The target is an EVE domain-containing protein from Streptococcaceae, possibly a single domain of it, with the sequence: MSIFYVFQRKAYVEELKDGFVLSPKLIKSKHQNIGFSIMTKIKKGDFIIHHCNREIKAISITKSDCYDSTRTAYKMENVSSWNNDDYRVDIDYMVLDTPVKLADHKYWLQEHYSEDSVFTKNGTGKQQYMCTIVEHHALNLTIQE

The starting binder is an antibody Fv with these heavy-chain and light-chain variable domains: VH: QVQLVQSGAEVKKPGSSVKVSCKASGYTLSKQLLHWVRQAPGQGLEWIGYIYAFKKSIEYNQKFKDKATITADESTNTAYMELSSLRSEDTAVYYCARSPFIFRYWGQGTLVTVSS VL: DIQMTQSPSTLSASVGDRVTITCSASSSKNFLHWYQQKPGKAPKLLIYTASSLLSGVPARFSGSGSGTEFTLTISSLQPDDFATYYCHQYYGLLVTFGQGTKVEVK

In silico complex, binder last:
Amino acid sequence: MSIFYVFQRKAYVEELKDGFVLSPKLIKSKHQNIGFSIMTKIKKGDFIIHHCNREIKAISITKSDCYDSTRTAYKMENVSSWNNDDYRVDIDYMVLDTPVKLADHKYWLQEHYSEDSVFTKNGTGKQQYMCTIVEHHALNLTIQE
Amino acid sequence: QVQLVQSGAEVKKPGSSVKVSCKASGYTLSKQLLHWVRQAPGQGLEWIGYIYAFKKSIEYNQKFKDKATITADESTNTAYMELSSLRSEDTAVYYCARSPFIFRYWGQGTLVTVSS
Amino acid sequence: DIQMTQSPSTLSASVGDRVTITCSASSSKNFLHWYQQKPGKAPKLLIYTASSLLSGVPARFSGSGSGTEFTLTISSLQPDDFATYYCHQYYGLLVTFGQGTKVEVK
């Protein structure tokens, strides 16, 4: 069992409603992106923490391994000129009653820095779509849920 | 604030069924995972399954797949677990519990006794 | 399935004793949690992610370990600490508990 952390823009809220996360396999230049390739490590029964607009908004349990899909039904847009060849994971998600404001946890994240986690030494997120997160970070940020 | 309150103890005969309730307050039950866990007398905890009522998604421990039926009623903020074809080995305390990662909030437990 | 083994199954101790309980998993990451259960009561979370105390848990409780071996320690046992203790982790969509360790009056 692993825990992941996804940086979603507002448009990805529809993915939570429909019970999946989706990423392209390649960026516009046809190079592999680390944040997209991490999708392939996701297995059924993993957890995903959902970040939007500087807050943790939801936590999900995965209902599938990562599989190949297309973006055709996902037209809200955050769809770009990417080649419509995507990774998909199905989820059951739990919207938090009180979103977690990451700014309130900045110093704690700095004190508990881990190179294996989504947060930098400055207590801010990495610049990628899907990240790994260490369990200690995931639980400490969300323990009230 | 968050509370889970379960229905009272039940005494049942072998072959019958029982439906245990778990009423949530302080949050919207359908938007969280609600788990069922049992504890036979003198034994440890066994996970039965969970419901995510918002998407009508249910997962079972394979051991209980043909024994337990988990449901929820969103209008009353209440989850249910029905146990069928009761046998003496189904005698246990049954708990509901909320996650996402850990079981921080538990119901008080419901004793189900199956005896002739 | 993943099996979690606690040791000892029962431990007799006196107030003031240092108590140590171990939990072994056959396959694990560091996602292990400790619960306390008193007779007739639901379990209560004490420690999450092996070593983090839940707010309001007395400082005499501590957790340690990683990989497949984990320890719960009570530095000076108090009357309120006579209870059964369980370790807990996830395996896929499955939830697993240790078989429990009962700490009882010597």

Residues are numbered sequentially along each chain, not by an antibody convention. The site on the target has a hydrophobic centre, formed by strand residues F47, I59, I61 and M94 and helix residues L139 and I143. Around it lie polar groups, including K63, D92, D97, E135, H136 and E145. Heavy-chain CDR-H3 covers the centre, CDR-H2 meets the edge at target K63 and D92, and the light chain lies along the helix and the target's N terminus. All structures and changes in binding described here come from computation, not experiment. Each mutant is compared with its parent, the best design up to that point.

The first mutant carries heavy-chain Y52F/F101M. In CDR-H2, Y52 rests against target D92 and Y93 and hydrogen-bonds to the Y93 backbone, while F101 in CDR-H3 contacts target I3, F47, I49, I59 and L139. Computed binding goes up, and this mutant becomes the parent. Heavy-chain F52 gives up the hydrogen bond but reaches target M94, and the methionine exchanges target I3 and I49 for A138. A flexible nonpolar side chain may fit the centre more easily than a ring, although the two replacements cannot be separated.

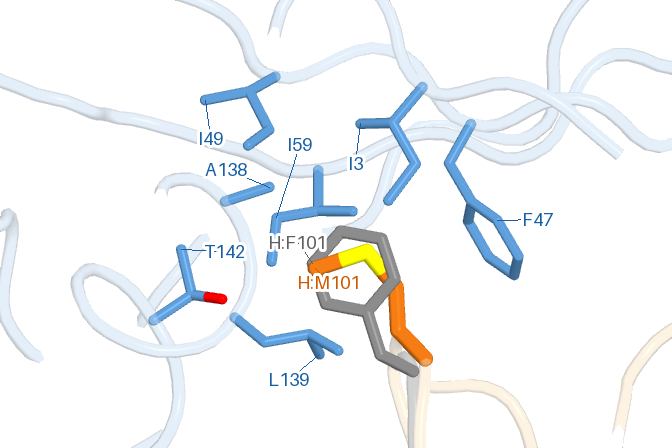
Heavy-chain F101M among target F47, I59, A138 and L139, with the old side chain gray, the new one orange and target residues blue. In every panel, a dashed line is a polar contact in that particular model; only those that persist from model to model count as bonds in the text.

In heavy-chain S57F/S99Y/R104T, the CDR-H2 serine being replaced hydrogen-bonds to target K63 and D92. Within CDR-H3, S99 grazes target M94 and R104 bonds to the backbone of target I143. Computed binding goes down sharply. None of the new side chains makes substantial contact, and heavy-chain Y50 and E59 also let go of target K63. Two rings in place of small serines may crowd their loops.

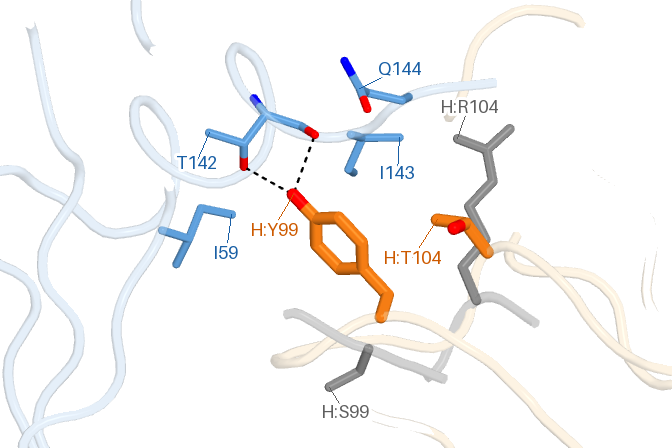
Heavy-chain S99Y/R104T with target I59, T142, I143 and Q144.

Light-chain N30F/F31Y/L54E alters CDR-L1, where N30 bonds to the backbone of target M1 and F31 contacts target E135, and CDR-L2, where L54 leans on target I143. Here computed binding goes down. The new rings contact the target's N-terminal residues, but the glutamate finds no lasting partner. Placing a charge beside hydrophobic target I143 plausibly costs more than the rings return.

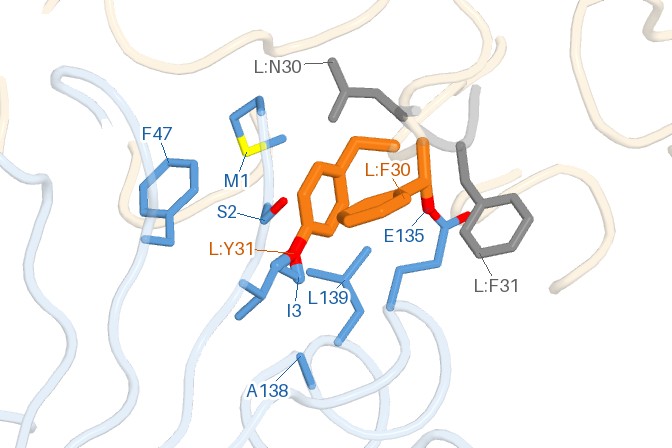
Light-chain N30F/F31Y with target M1, S2, I3 and E135.

Heavy-chain S57M/R98H/R104H combines replacements of the serine at target K63 and D92 and the arginine at target I143 with one at CDR-H3 R98, which forms a salt bridge with target E145. Computed binding goes down by a wide margin. The complex cannot be modelled reliably, so no new contacts can be assigned. Histidine, shorter and mostly uncharged, may be a poor substitute for either arginine.

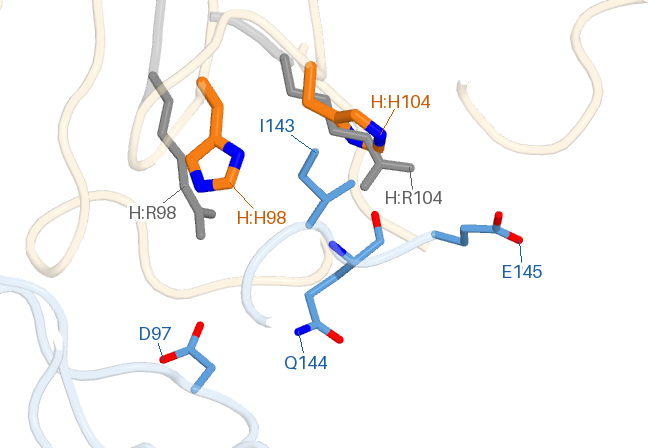
Heavy-chain R98H/R104H with target D97, I143, Q144 and E145.

Heavy-chain E59S/I102N replaces a CDR-H2 glutamate paired with target K63 and a CDR-H3 isoleucine lying against target L139 and I143. Computed binding goes down steeply, and the placement of the antibody is uncertain. The parent's contacts suggest two possible costs: a lost charge pair and a polar amide facing nonpolar helix residues.

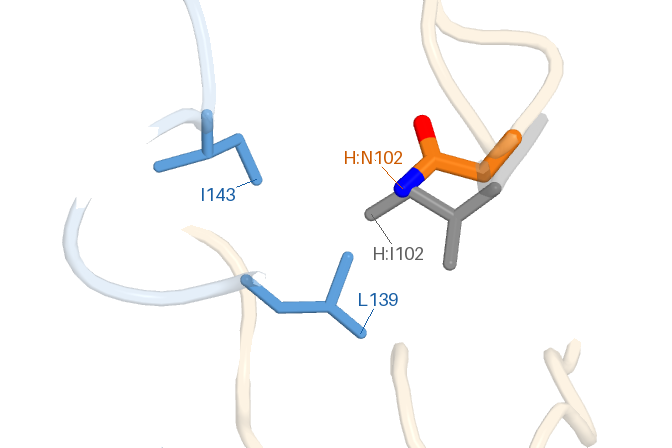
Heavy-chain I102N with target L139 and I143.

Another mutant joins heavy-chain S57A/R98H to light-chain Y48F. The two heavy-chain residues engage target K63, D92 and E145, while the framework tyrosine covers target L139 and I143 and hydrogen-bonds to N140. Computed binding again goes down greatly, with no dependable model of the complex. Removing two bonding hydroxyls and a charge together may be responsible.

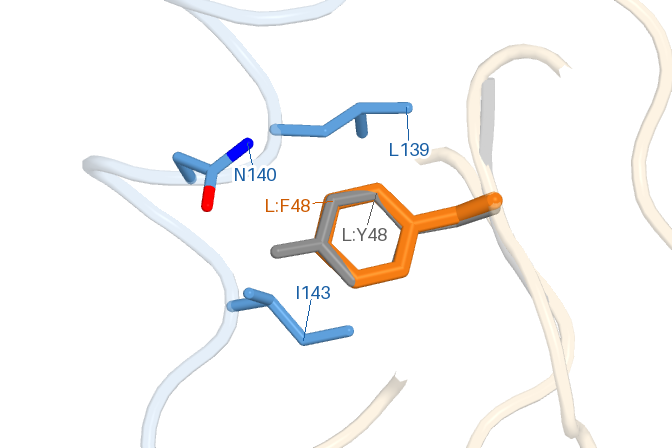
Light-chain Y48F with target L139, N140 and I143.

Heavy-chain L33A/Y105W is paired with light-chain Y48R, at the same helix-facing tyrosine. In the parent, CDR-H1 L33 sits against target I61 and M94, and CDR-H3 Y105 brushes target Q144. With these replacements computed binding goes down. The alanine scarcely reaches target M94, the tryptophan remains peripheral, and the arginine holds no persistent contact. Lost packing on both strands and helix is the likely explanation.

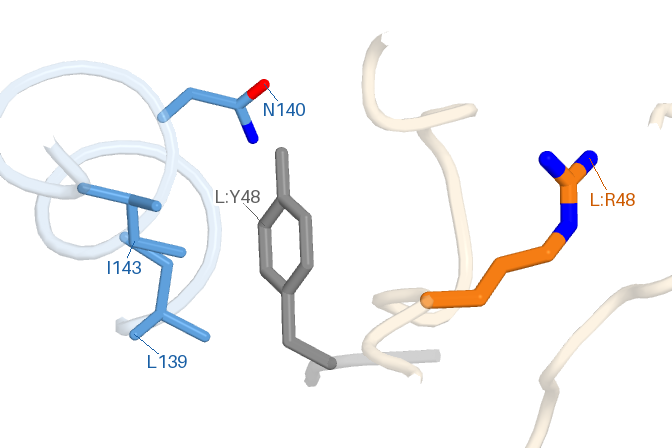
Light-chain Y48R with target L139, N140 and I143.

Heavy-chain E59M/R104H with light-chain F31H changes the residues that meet target K63, I143 and E135, respectively. Computed binding goes down. The light-chain histidine keeps both the packing and the main-chain hydrogen bond to target E135, and the heavy-chain histidine rests on target I143. Methionine cannot preserve the salt bridge, however, and heavy-chain Q32, L33 and Y50 also lose contacts, suggesting that the cost lies mainly in the heavy chain.

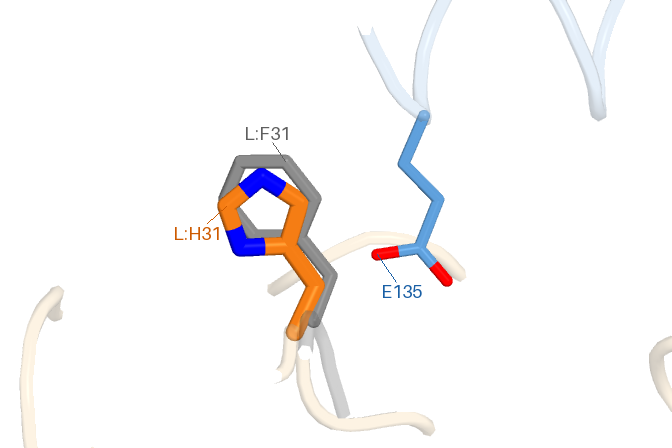
Light-chain F31H with target E135.

Heavy-chain R104W and light-chain T49H replace the arginine bonded to target I143 and a CDR-L2 threonine nestled against target E135, H136 and L139. Computed binding goes down markedly. The tryptophan spreads over target I143, Q144 and E145, while the histidine loses target L139. The contacts do not readily explain so large a fall, though either ring may be awkward to accommodate.

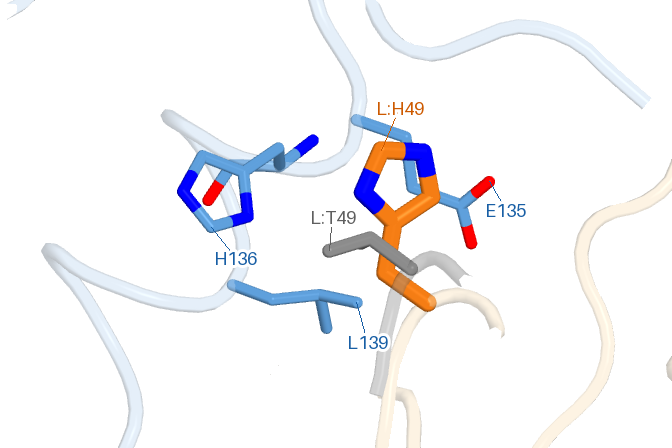
Light-chain T49H with target E135, H136 and L139.

Heavy-chain Y27I/K31S/Y50M involves two CDR-H1 residues that only skim the target, the tyrosine at D97 and the lysine at M94 and V95, and a CDR-H2 tyrosine that hydrogen-bonds to target K63. For this mutant computed binding goes down. The serine gains a bond to the backbone of target V95, but the methionine merely grazes target I61. Losing the CDR-H2 tyrosine may outweigh the gain.

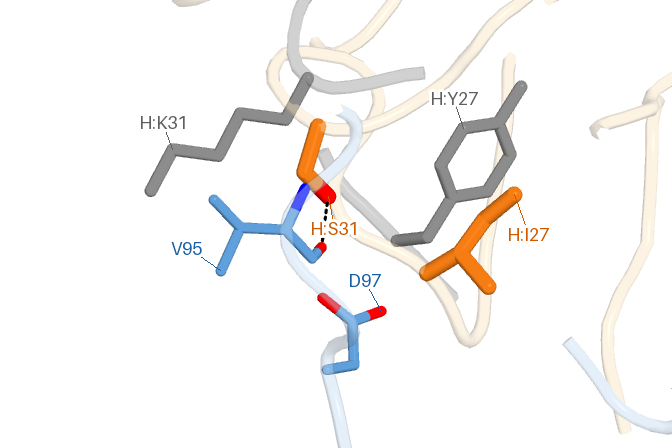
Heavy-chain Y27I/K31S with target V95 and D97.

Heavy-chain Y50A/R98I replaces that partner of target K63 together with the arginine paired with target E145. Computed binding goes down a long way. Neither new residue engages the target consistently, and heavy-chain E59 and R104 lose their polar contacts too. The original side chains may therefore help to position their neighbours.

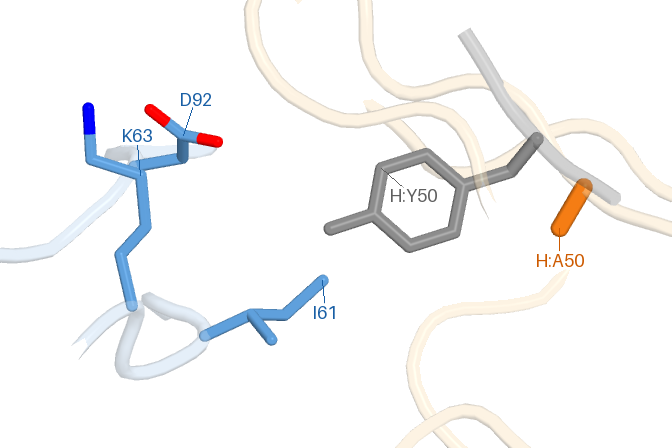
Heavy-chain Y50A with target I61, K63 and D92.

Heavy-chain Q32Y is combined with light-chain L93A. The CDR-H1 glutamine bonds to the backbone of target V95, and the CDR-L3 leucine contacts target K44, G45 and I61. Computed binding stays about level, and the parent is retained. Both new residues make only glancing contact. Heavy-chain Y50, S57 and E59 all release target K63, but the glutamate pairs with target K44 instead, suggesting that the K63 bonds can be compensated.

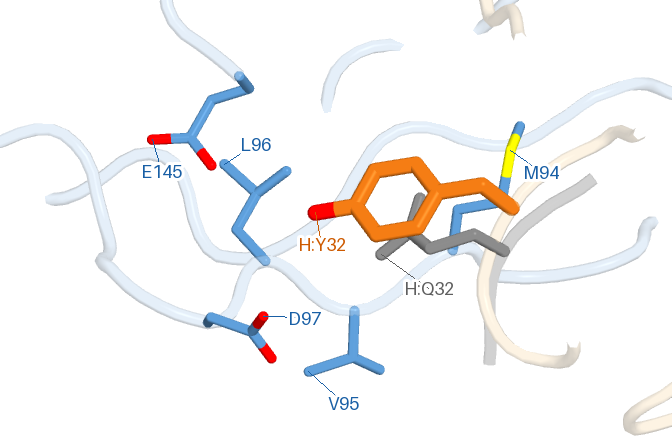
Heavy-chain Q32Y with target M94, V95, L96, D97 and E145.

Light-chain N30Y/S52E replaces the asparagine at target M1 and a CDR-L2 serine hydrogen-bonded to target H136. There is little change in computed binding, so neither replacement is carried forward. The tyrosine bonds to target D46, and the glutamate keeps the bond to target H136 while packing against it. These edge positions appear to accept alternative polar contacts.

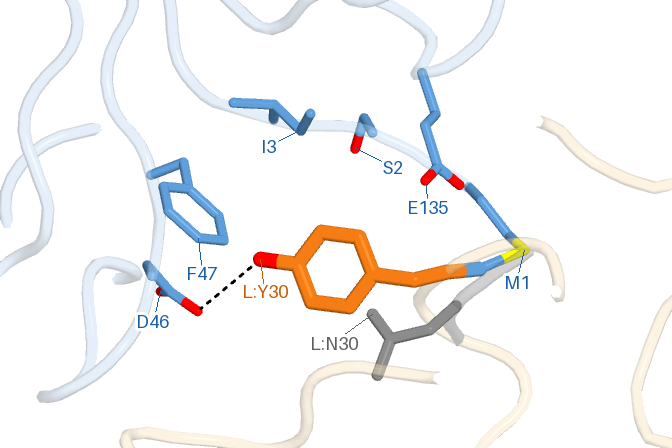
Light-chain N30Y with target M1, D46 and neighbouring residues.

Heavy-chain P100L with light-chain Y90F changes a CDR-H3 proline lying on target I59 and M94 and a CDR-L3 tyrosine lying on target M1 and F47. Computed binding holds roughly steady, leaving the parent in place. The leucine extends to target L96 and E145, the phenylalanine keeps only target F47, and heavy-chain R98 loses its salt bridge. Gains and losses may cancel.

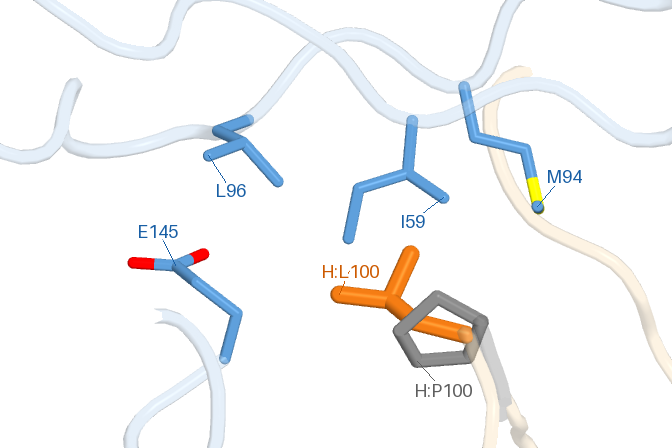
Heavy-chain P100L with target I59, M94, L96 and E145.

Heavy-chain F52Y/P100Q with light-chain N30T replaces the phenylalanine on target D92, Y93 and M94, the proline on target I59 and M94, and the asparagine at target M1. Computed binding goes up, and the mutant is kept. The restored tyrosine regains its bond to the backbone of target Y93, and the glutamine bonds to that of V95 while still contacting M94. The threonine only brushes target E135. Heavy-chain R98 switches from target E145 to D97, heavy-chain R104 loses its hydrogen bond, and light-chain F31 gains target I3 and F47. Pairing with exposed backbone groups along the strand is a plausible source of the gain, though no replacement is tested alone.

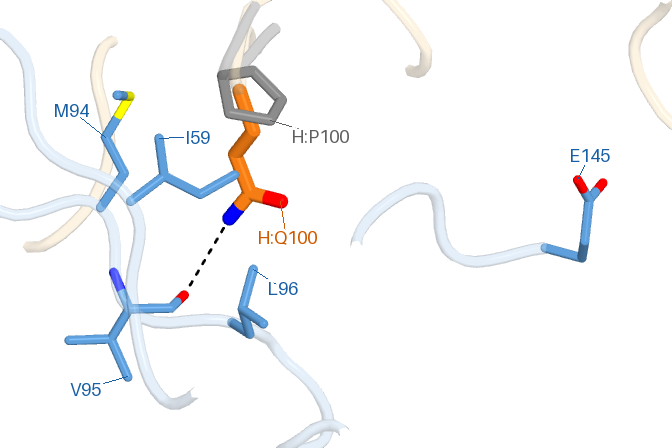
Heavy-chain P100Q with target I59, M94, V95, L96 and E145.

This mutant is the best design overall, differing from the start by heavy-chain P100Q/F101M and light-chain N30T. Its computed binding is far above that of the starting antibody, and its interface is predicted with moderate confidence.

Its sequence is: VH: QVQLVQSGAEVKKPGSSVKVSCKASGYTLSKQLLHWVRQAPGQGLEWIGYIYAFKKSIEYNQKFKDKATITADESTNTAYMELSSLRSEDTAVYYCARSQMIFRYWGQGTLVTVSS VL: DIQMTQSPSTLSASVGDRVTITCSASSSKTFLHWYQQKPGKAPKLLIYTASSLLSGVPARFSGSGSGTEFTLTISSLQPDDFATYYCHQYYGLLVTFGQGTKVEVK

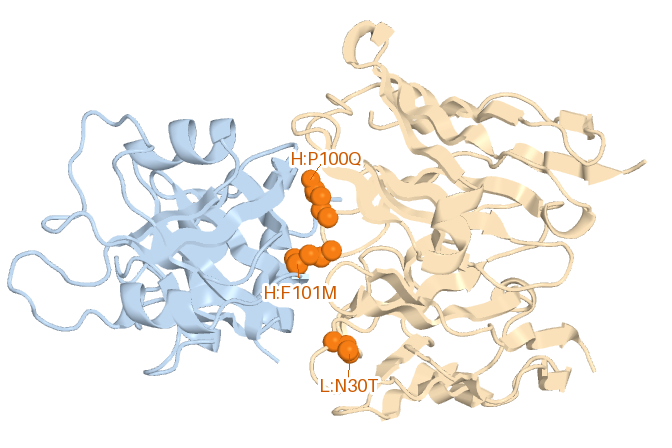
The final complex, with the target pale blue, the binder pale orange and side chains that differ from the start shown as orange spheres.

The predictions favor a binder that covers this target's centre with nonpolar side chains. Heavy-chain M101 lies on target F47, I59 and L139, while heavy-chain I102 and light-chain Y48 and L54 cover the helix around target I143, with a small threonine at light-chain 49 nearby. Along the target strand from Y93 to V95, they favor side chains that hydrogen-bond to backbone, as heavy-chain Y52, Q32 and Q100 do, with heavy-chain L33 packing on target M94.

At the polar rim, the predictions favor keeping heavy-chain Y50, S57 and E59 near target K63 and D92, heavy-chain R98 near target D97 or E145, and heavy-chain R104. Computed binding goes down in every mutant that replaces one of these, although always alongside other replacements, and their individual bonds can lapse without a net loss. Light-chain positions 30, 52, 90 and 93 appear more tolerant. With the same caution about combined replacements, the predictions argue against polar or charged groups in place of the nonpolar contacts on target L139 and I143, rings at heavy-chain 57 and 99 or light-chain 49, and removal of either CDR-H3 arginine.